The target is an acylphosphatase from a chalcid wasp (Chalcidoidea), possibly a single domain of the full protein. The binder, a nanobody, meets it at a site formed by two helices, neighbouring loops and the start of a strand.

Target sequence: MIIVDFLKKFEVHSSLILIFLLLIRQYATPEEKMTTIGVNFEVFGKVQGVFFRKFTASKAKELGLNGWCMNTNDGTVRGYIEGNMSKIDEMKNWLQYIGSPKSSILKAEFKNEKGLNNLTYHNFTIKK

Starting nanobody: QLQLVESGGGLVQPGGSLRLSCEASGFTFSTDSMGWYRQAPGKQRELVAFINSDGETVYADSVKGRFTISRDNAKNTVYLQMNSLRPEDTAIYYCAKIVKYISGGSFNGYVYWGKGTPVTVSS

Backbone model:
């Protein structure tokens, strides 16, 4: 029964434990295992006739988000986005303040935000 | 470094007028859009008025006909003339600058906010 006492009581033991804990952390929960959410949106302002839907689709694809958008008869753009929560938050900011180059956004409303077990769309499409 | 400084807020009676000013400092004022937003206690921040680099304007329905946004590029300043003020116009008024650009193949941007200037409309 020989246990190398100096390894357990000293810096070598602490260093190996730290390295092991770092490796365990790397395998246990990847940071990218984030909550997936879906949310409906409607954007108000000068948002039709300014390529808003085209730029919304391009931005959603860049962020890896799925869903759809369309023009409404009330002069708004309405749609749905789903994906990683942090990317949804980026998309919300873009829809609320940035938009297409020639758009002027009055406000964006977000409704029915919910957690998803699975994505319900495979891409982002522009609806007529 | 962009900096937005609002001024001109205060206490005023209903039916009165105020003129807000927002002085911007930075390299490019005339190429970006500027706006005024307001936030009342317990409410969401809302757009009041917006002016683009071409001088085109958008107003919230609640202020249309009473408020006028304008810009003076030589002074790097945007103004909000507020007439016929009502108690429901009471809020903190924020100047905003919206910077838009192409990055990574898509259209992006930032909103730069001022610190706000309080406006109180009360008898």
């Amino acid at each position: 029964m020989i246990i190398v006492d100096f390894l357990k009581k000293f810096e070598v033991h602490s260093s190996l434990i730290l390295i092991f804990l770092l490796l365990i952390r790397q395998y246990a929960t990847p940071e990218e295992k984030m909550t997936t959410i879906g949310v409906n949106f409607e954007v108000f302002g000068k948002v039709q006739g300014v390529f808003f839907r085209k730029f919304t689709a391009s931005k959603a694809k860049e962020l890896g988000l799925n869903g759809w958008c369309m023009n409404t008869n009330d002069g708004t753009v309405r749609g749905y986005i789903e994906g990683n929560m942090s990317k949804i938050d980026e998309m919300k900011n873009w829809l609320q303040y940035i938009g297409s180059p020639k758009s002027s956004i009055l406000k964006a409303e977000f409704k029915n935000e919910k957690g998803l077990n699975n994505l319900t769309y495979h891409n982002f499409t522009i609806k007529k | 470094q962009l900096q937005l400084v609002e001024s001109g807020g205060g206490l005023v009676q209903p039916g009165g007028s105020l003129r807000l000013s927002c002085e911007a400092s930075g390299f490019t004022f005339s190429t970006d859009s500027m706006g005024w937003y307001r936030q009342a206690p317990g409410k969401q921040r809302e757009l009041v008025a917006f002016i683009n680099s071409d001088g085109e304007t958008v107003y919230a329905d609640s202020v249309k006909g009473r408020f006028t946004i304008s810009r003076d590029n030589a002074k790097n300043t945007v103004y909000l003339q507020m007439n016929s003020l009502r108690p429901e116009d009471t809020a903190i008024y924020y100047c905003a600058k919206i910077v838009k650009y192409i990055s990574g193949g898509s259209f992006n941007g930032y909103v730069y906010w001022g610190k706000g200037t309080p406006v109180t409309v009360s008898s």

Nothing here was measured: structures and outcomes alike are computed predictions. Residues are numbered sequentially along each chain, not by an antibody scheme.

At the start, the binder's CDR3 makes most of the contacts. Its K100 hydrogen-bonds to the backbone of target I98, S100 and S103, and its F107 lies against target F55, G99, S100 and P101. Binder S106 and N108 hydrogen-bond to target E62 and K59, respectively. In the framework, Y37 and W113 join binder V111 around target Y97, and binder L47 meets target L106. In CDR2, F50 rests on target S104 and E56 forms a salt bridge with target K46.

## Variant 1: I98F

With I98F in CDR3, predicted affinity falls. The isoleucine only grazes target Y97 and I98. Phenylalanine presses against target Y97, but binder K100 loses its hydrogen bonds to target S100 and S103, suggesting that the ring disturbs a more valuable contact.

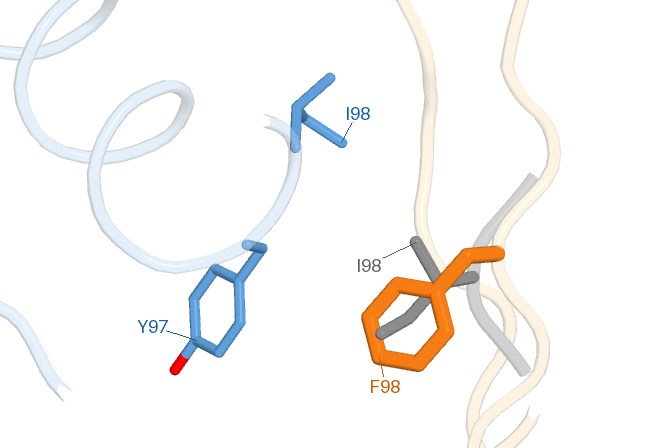
Binder edit I98F beside target Y97 and I98, with the old side chain gray, the new one orange and target residues blue. Throughout, dashed lines are the polar contacts of just the one model drawn; the text counts only contacts that most of the models share.

## Variant 2: D54F+S103G

D54F in CDR2 comes with S103G in CDR3, and the modelled interface deteriorates sharply. Faint contacts with target K102 and E62, respectively, disappear. These small losses do not explain the drop, and neither edit can be singled out.

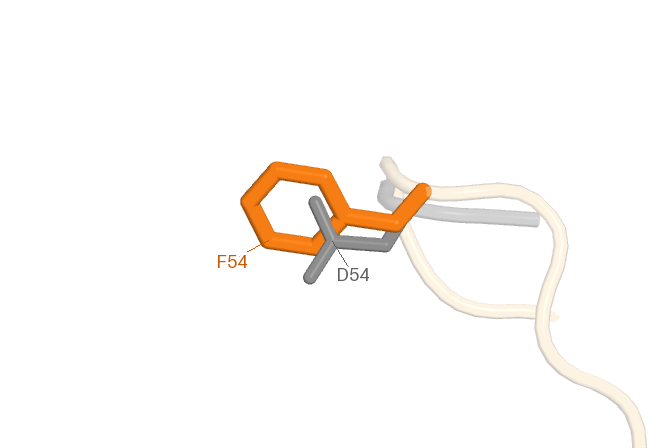
D54F, with the old binder laid onto the new pose and no target residue near enough to draw.

## Variant 3: F50S

F50S in CDR2 leaves predicted affinity about level. Serine gives up the ring's contact with target S104, and binder E56 loses its salt bridge. Binder V58 now settles against target S104, which may compensate. The starting design remains the running best.

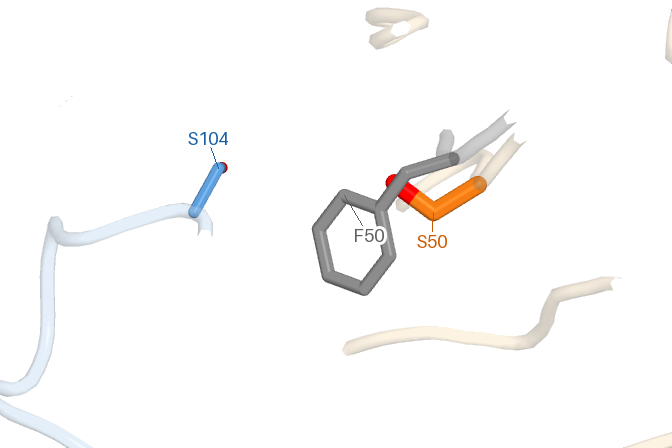
F50S beside target S104.

## Variant 4: I98M

I98M in CDR3 makes predicted affinity fall. Like phenylalanine, methionine sits more closely against target Y97 than isoleucine does, but this time no lost contact explains the result. Perhaps the β-branched isoleucine better supports the base of the loop.

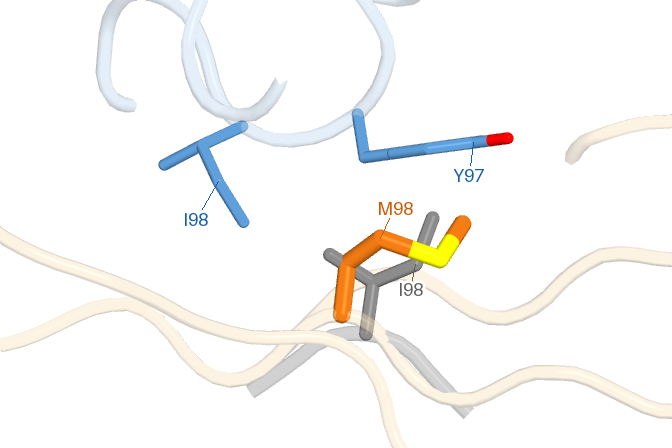
Binder edit I98M with target Y97 and I98.

## Variant 5: K100Y

With K100Y in CDR3, the modelled interface deteriorates severely, and the binder can no longer be placed reliably. Lysine's charged tip can donate hydrogen bonds to several backbone carbonyls where the target's helix ends and turns into a loop. A bulky, neutral tyrosine probably cannot reproduce that arrangement.

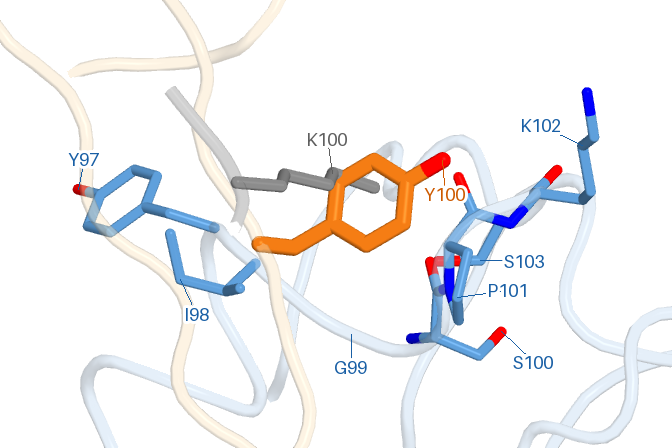
K100Y laid onto the earlier design's pose, with target residues Y97 through S103.

## Variant 6: S103R

After S103R in CDR3, predicted affinity is essentially unchanged. The serine only brushes target E62. Arginine could in principle pair with that acid, but it finds no lasting contact.

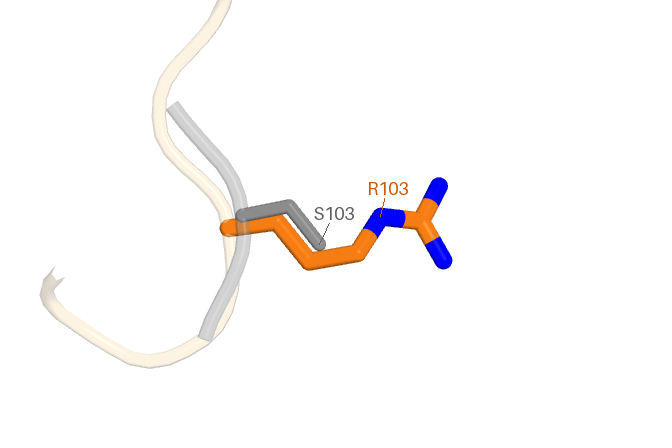
Binder edit S103R, with no target residue close enough to draw.

## Variant 7: S103N

S103N, at the same position, holds predicted affinity about steady. Asparagine makes no stable contact, so this side chain seems to contribute little. The salt bridge from binder E56 to target K46 again vanishes without evident cost.

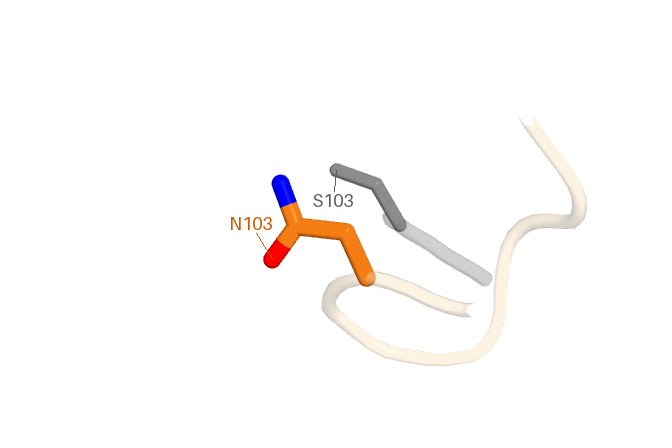
Binder edit S103N, with no target residue in drawing range.

## Variant 8: F107L

F107L in CDR3 leaves the modelled interface about as good as before. Leucine loses target G99 but keeps target F55, S100 and P101, along with a backbone hydrogen bond to target W94. A smaller hydrophobic residue apparently suffices in this setting. No edit has yet been carried forward.

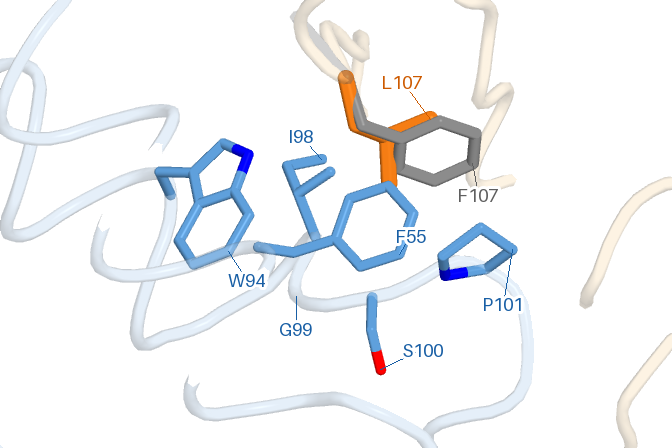
F107L among target F55, W94 and I98 through P101.

## Variant 9: Y110K

With Y110K in CDR3, predicted affinity rises. Tyrosine and lysine both merely skim target I98, so the contacts do not account for the gain. This variant becomes the running best.

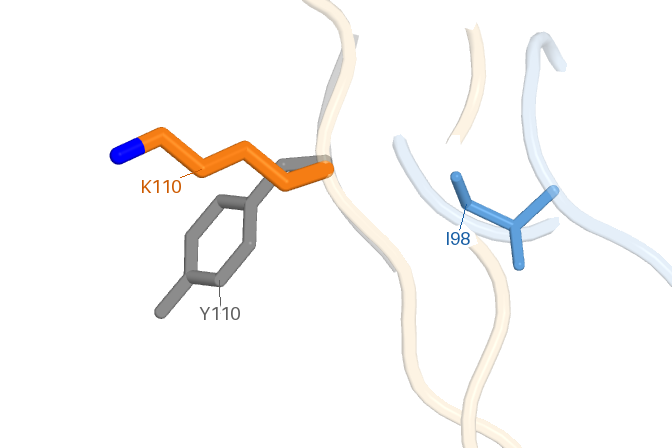
Y110K near target I98.

## Variant 10: I102W

I102W is added in CDR3, and the modelled interface improves. Isoleucine has no persistent partner, whereas tryptophan reaches target F55. Its broad ring plausibly covers hydrophobic surface that the shorter side chain cannot. The running best now carries Y110K+I102W.

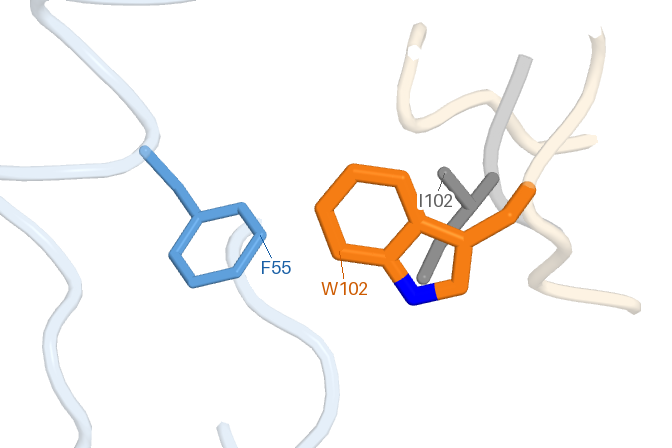
I102W beside target F55.

## Variant 11: N108G+K110P

Under N108G+K110P, both in CDR3, predicted affinity falls steeply. Glycine loses asparagine's hydrogen bond to target K59 and only grazes target I98, while proline drops lysine's light contact with that isoleucine. Binder F107 regains a backbone hydrogen bond to target W94, absent in the running best. Flexible glycine and rigid proline could each upset the loop, but their effects cannot be separated.

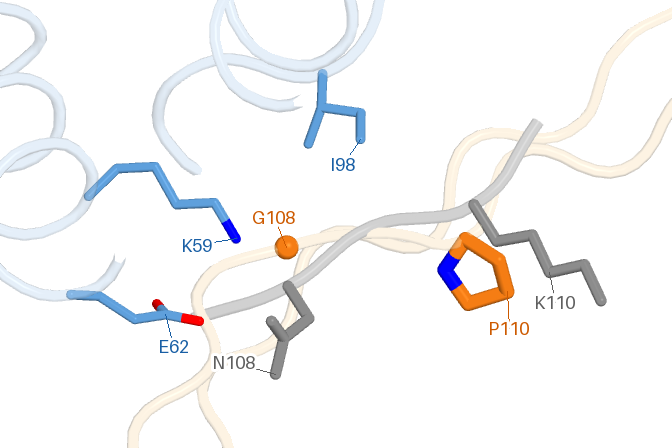
N108G+K110P with target K59, E62 and I98.

## Variant 12: E56D+V58P

E56D+V58P in CDR2 makes little difference to predicted affinity. The shorter aspartate loses the salt bridge to target K46. Valine lightly touches target S104 and L106, and proline only the former. Binder F50 and K100 lose contacts, while binder F107 gains some and binder L47 forms a backbone hydrogen bond with target L106. These changes may cancel, and the pair is not kept.

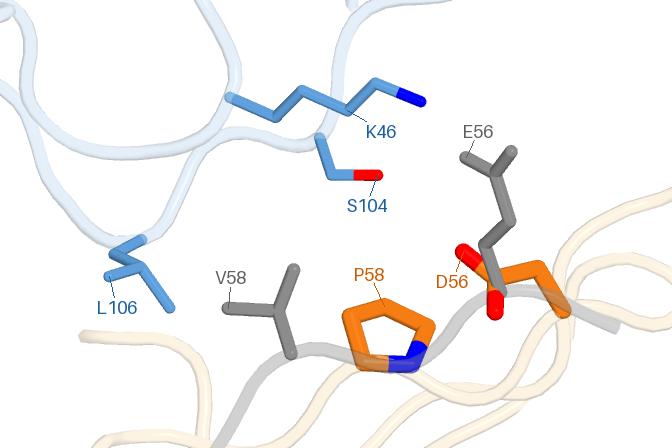
E56D+V58P with target K46, S104 and L106.

## Variant 13: F107L

F107L is now made alongside Y110K+I102W, and predicted affinity falls. Leucine still meets target F55, S100 and P101, but the backbone hydrogen bond switches from target K59 to W94, and binder K100 separates from target P101. The same edit was neutral earlier, which suggests that the altered loop depends more on the aromatic ring.

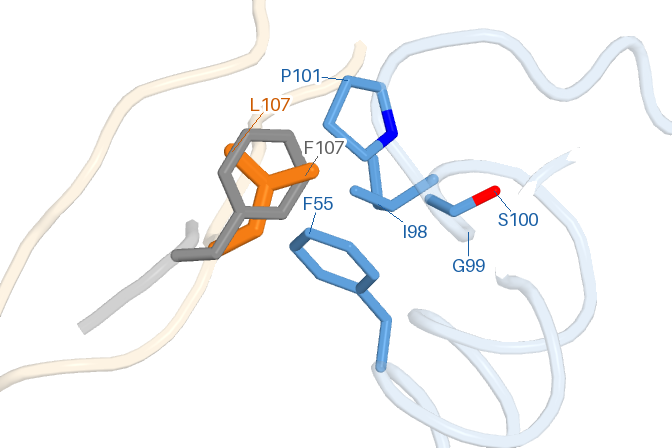
F107L with target F55 and I98 through P101.

## Variant 14: F107D

F107D makes the modelled interface deteriorate drastically, leaving no dependable binding pose. Phenylalanine lies against the nonpolar rings of target F55 and P101. Aspartate would cover less of them and bring a charge that is costly to bury, a likely reason for the loss.

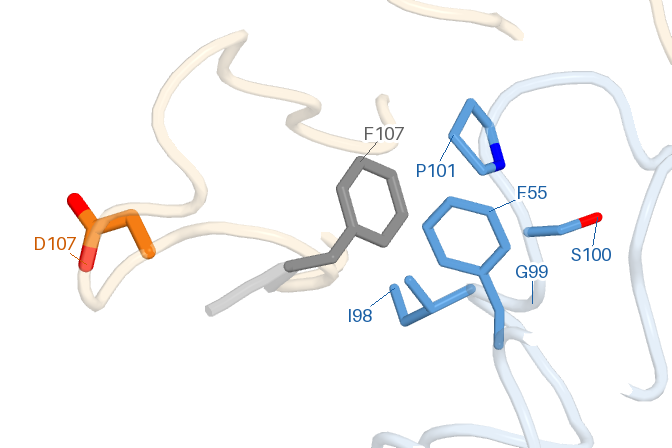
F107D laid onto the earlier design's pose, with target F55 and I98 through P101.

## Variant 15: V58I+N108S

With V58I in CDR2 and N108S in CDR3, predicted affinity rises. One carbon larger than valine, isoleucine turns glancing contacts with target S104 and L106 into close packing. Serine gives up the hydrogen bond to target K59, only brushing target K59, W94 and I98. Meanwhile, binder S106 settles against target E62, and binder F107 recovers target G99 and the backbone bond to target W94.

Either edit could be responsible, and both join the running best. The result also suggests that losing the bond to target K59 does not by itself explain variant 11.

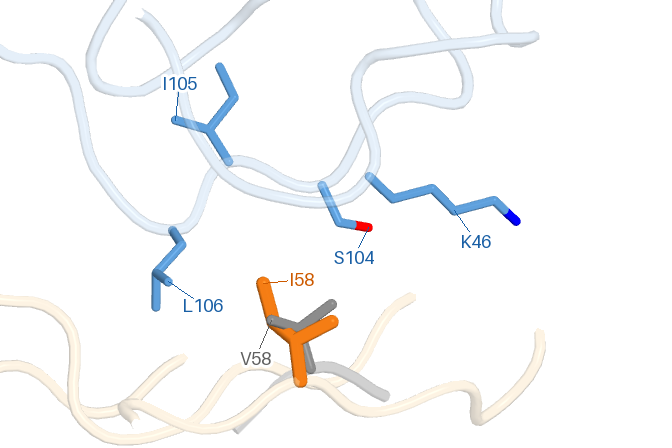
V58I with target K46, S104, I105 and L106.

## Variant 16: I58N

After I58N in CDR2, the modelled interface deteriorates. Asparagine is similar in size to isoleucine but polar; it loses target L106 and scarcely reaches target S104. Nonpolar packing therefore seems useful here.

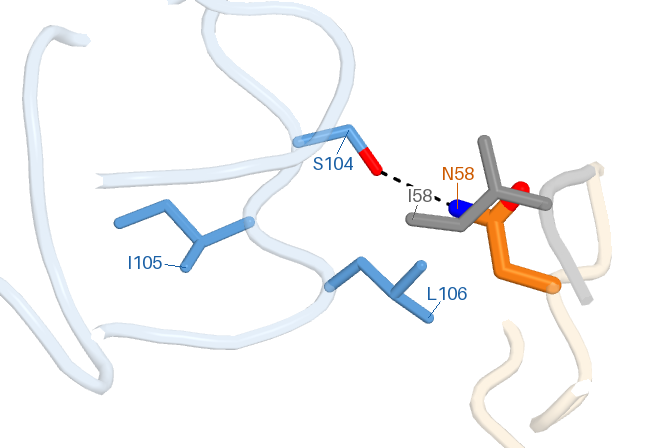
I58N beside target S104, I105 and L106.

## Variant 17: I58Y

I58Y leaves predicted affinity roughly where it was. Tyrosine stays against target S104 but no longer fits against target L106. Its ring may supply enough contact to make up the difference. Isoleucine is retained.

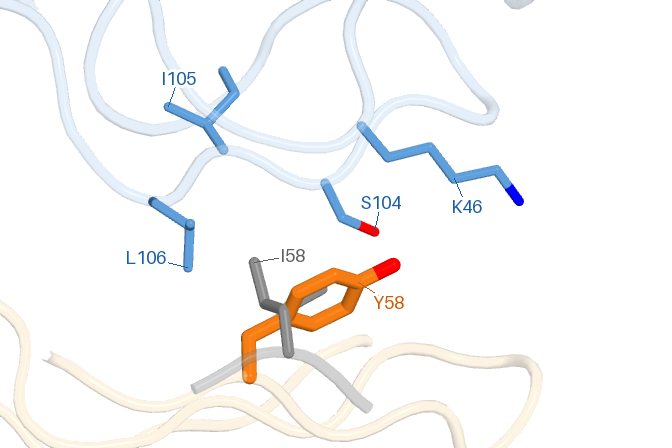
I58Y with target K46, S104, I105 and L106.

## The overall best design

The best design is variant 15, carrying V58I+I102W+N108S+Y110K. Its predicted affinity is far above that of the start, and its interface is modelled with confidence.

Final sequence: QLQLVESGGGLVQPGGSLRLSCEASGFTFSTDSMGWYRQAPGKQRELVAFINSDGETIYADSVKGRFTISRDNAKNTVYLQMNSLRPEDTAIYYCAKIVKYWSGGSFSGKVYWGKGTPVTVSS

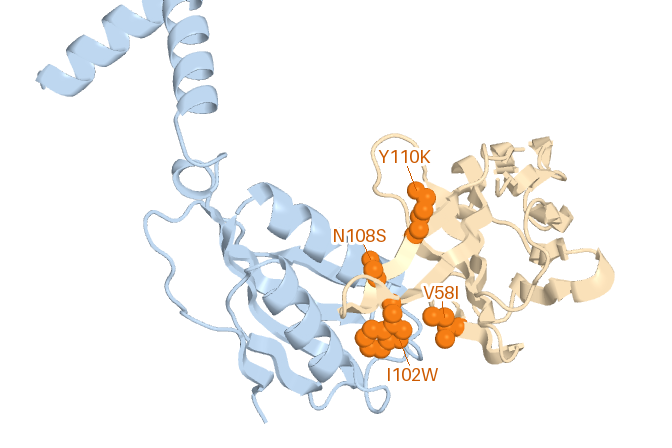
The final complex, with the target pale blue, the binder pale orange and side chains that differ from the start as orange spheres.

## What this target wants

The predictions favor a CDR3 with two anchors: lysine at binder position 100, bonding to the backbone of target I98, S100 and S103, and a hydrophobic residue at 107, preferably phenylalanine, against target F55 and P101. They also favor tryptophan at binder 102 to reach target F55, isoleucine or tyrosine at binder 58 against target S104, and lysine over tyrosine at binder 110, for unclear reasons. Binder Y37, V111 and W113 on target Y97, binder L47 on target L106 and binder S106 on target E62 complete the interface, though none was varied.

The predictions argue against tyrosine at binder 100, aspartate at 107, asparagine at 58, and phenylalanine or methionine at 98, as well as the pairs D54F+S103G and N108G+K110P. Binder F50, E56 and S103 appear more tolerant, so the priority is to preserve the lysine's hydrogen bonds and the hydrophobic cover over target F55.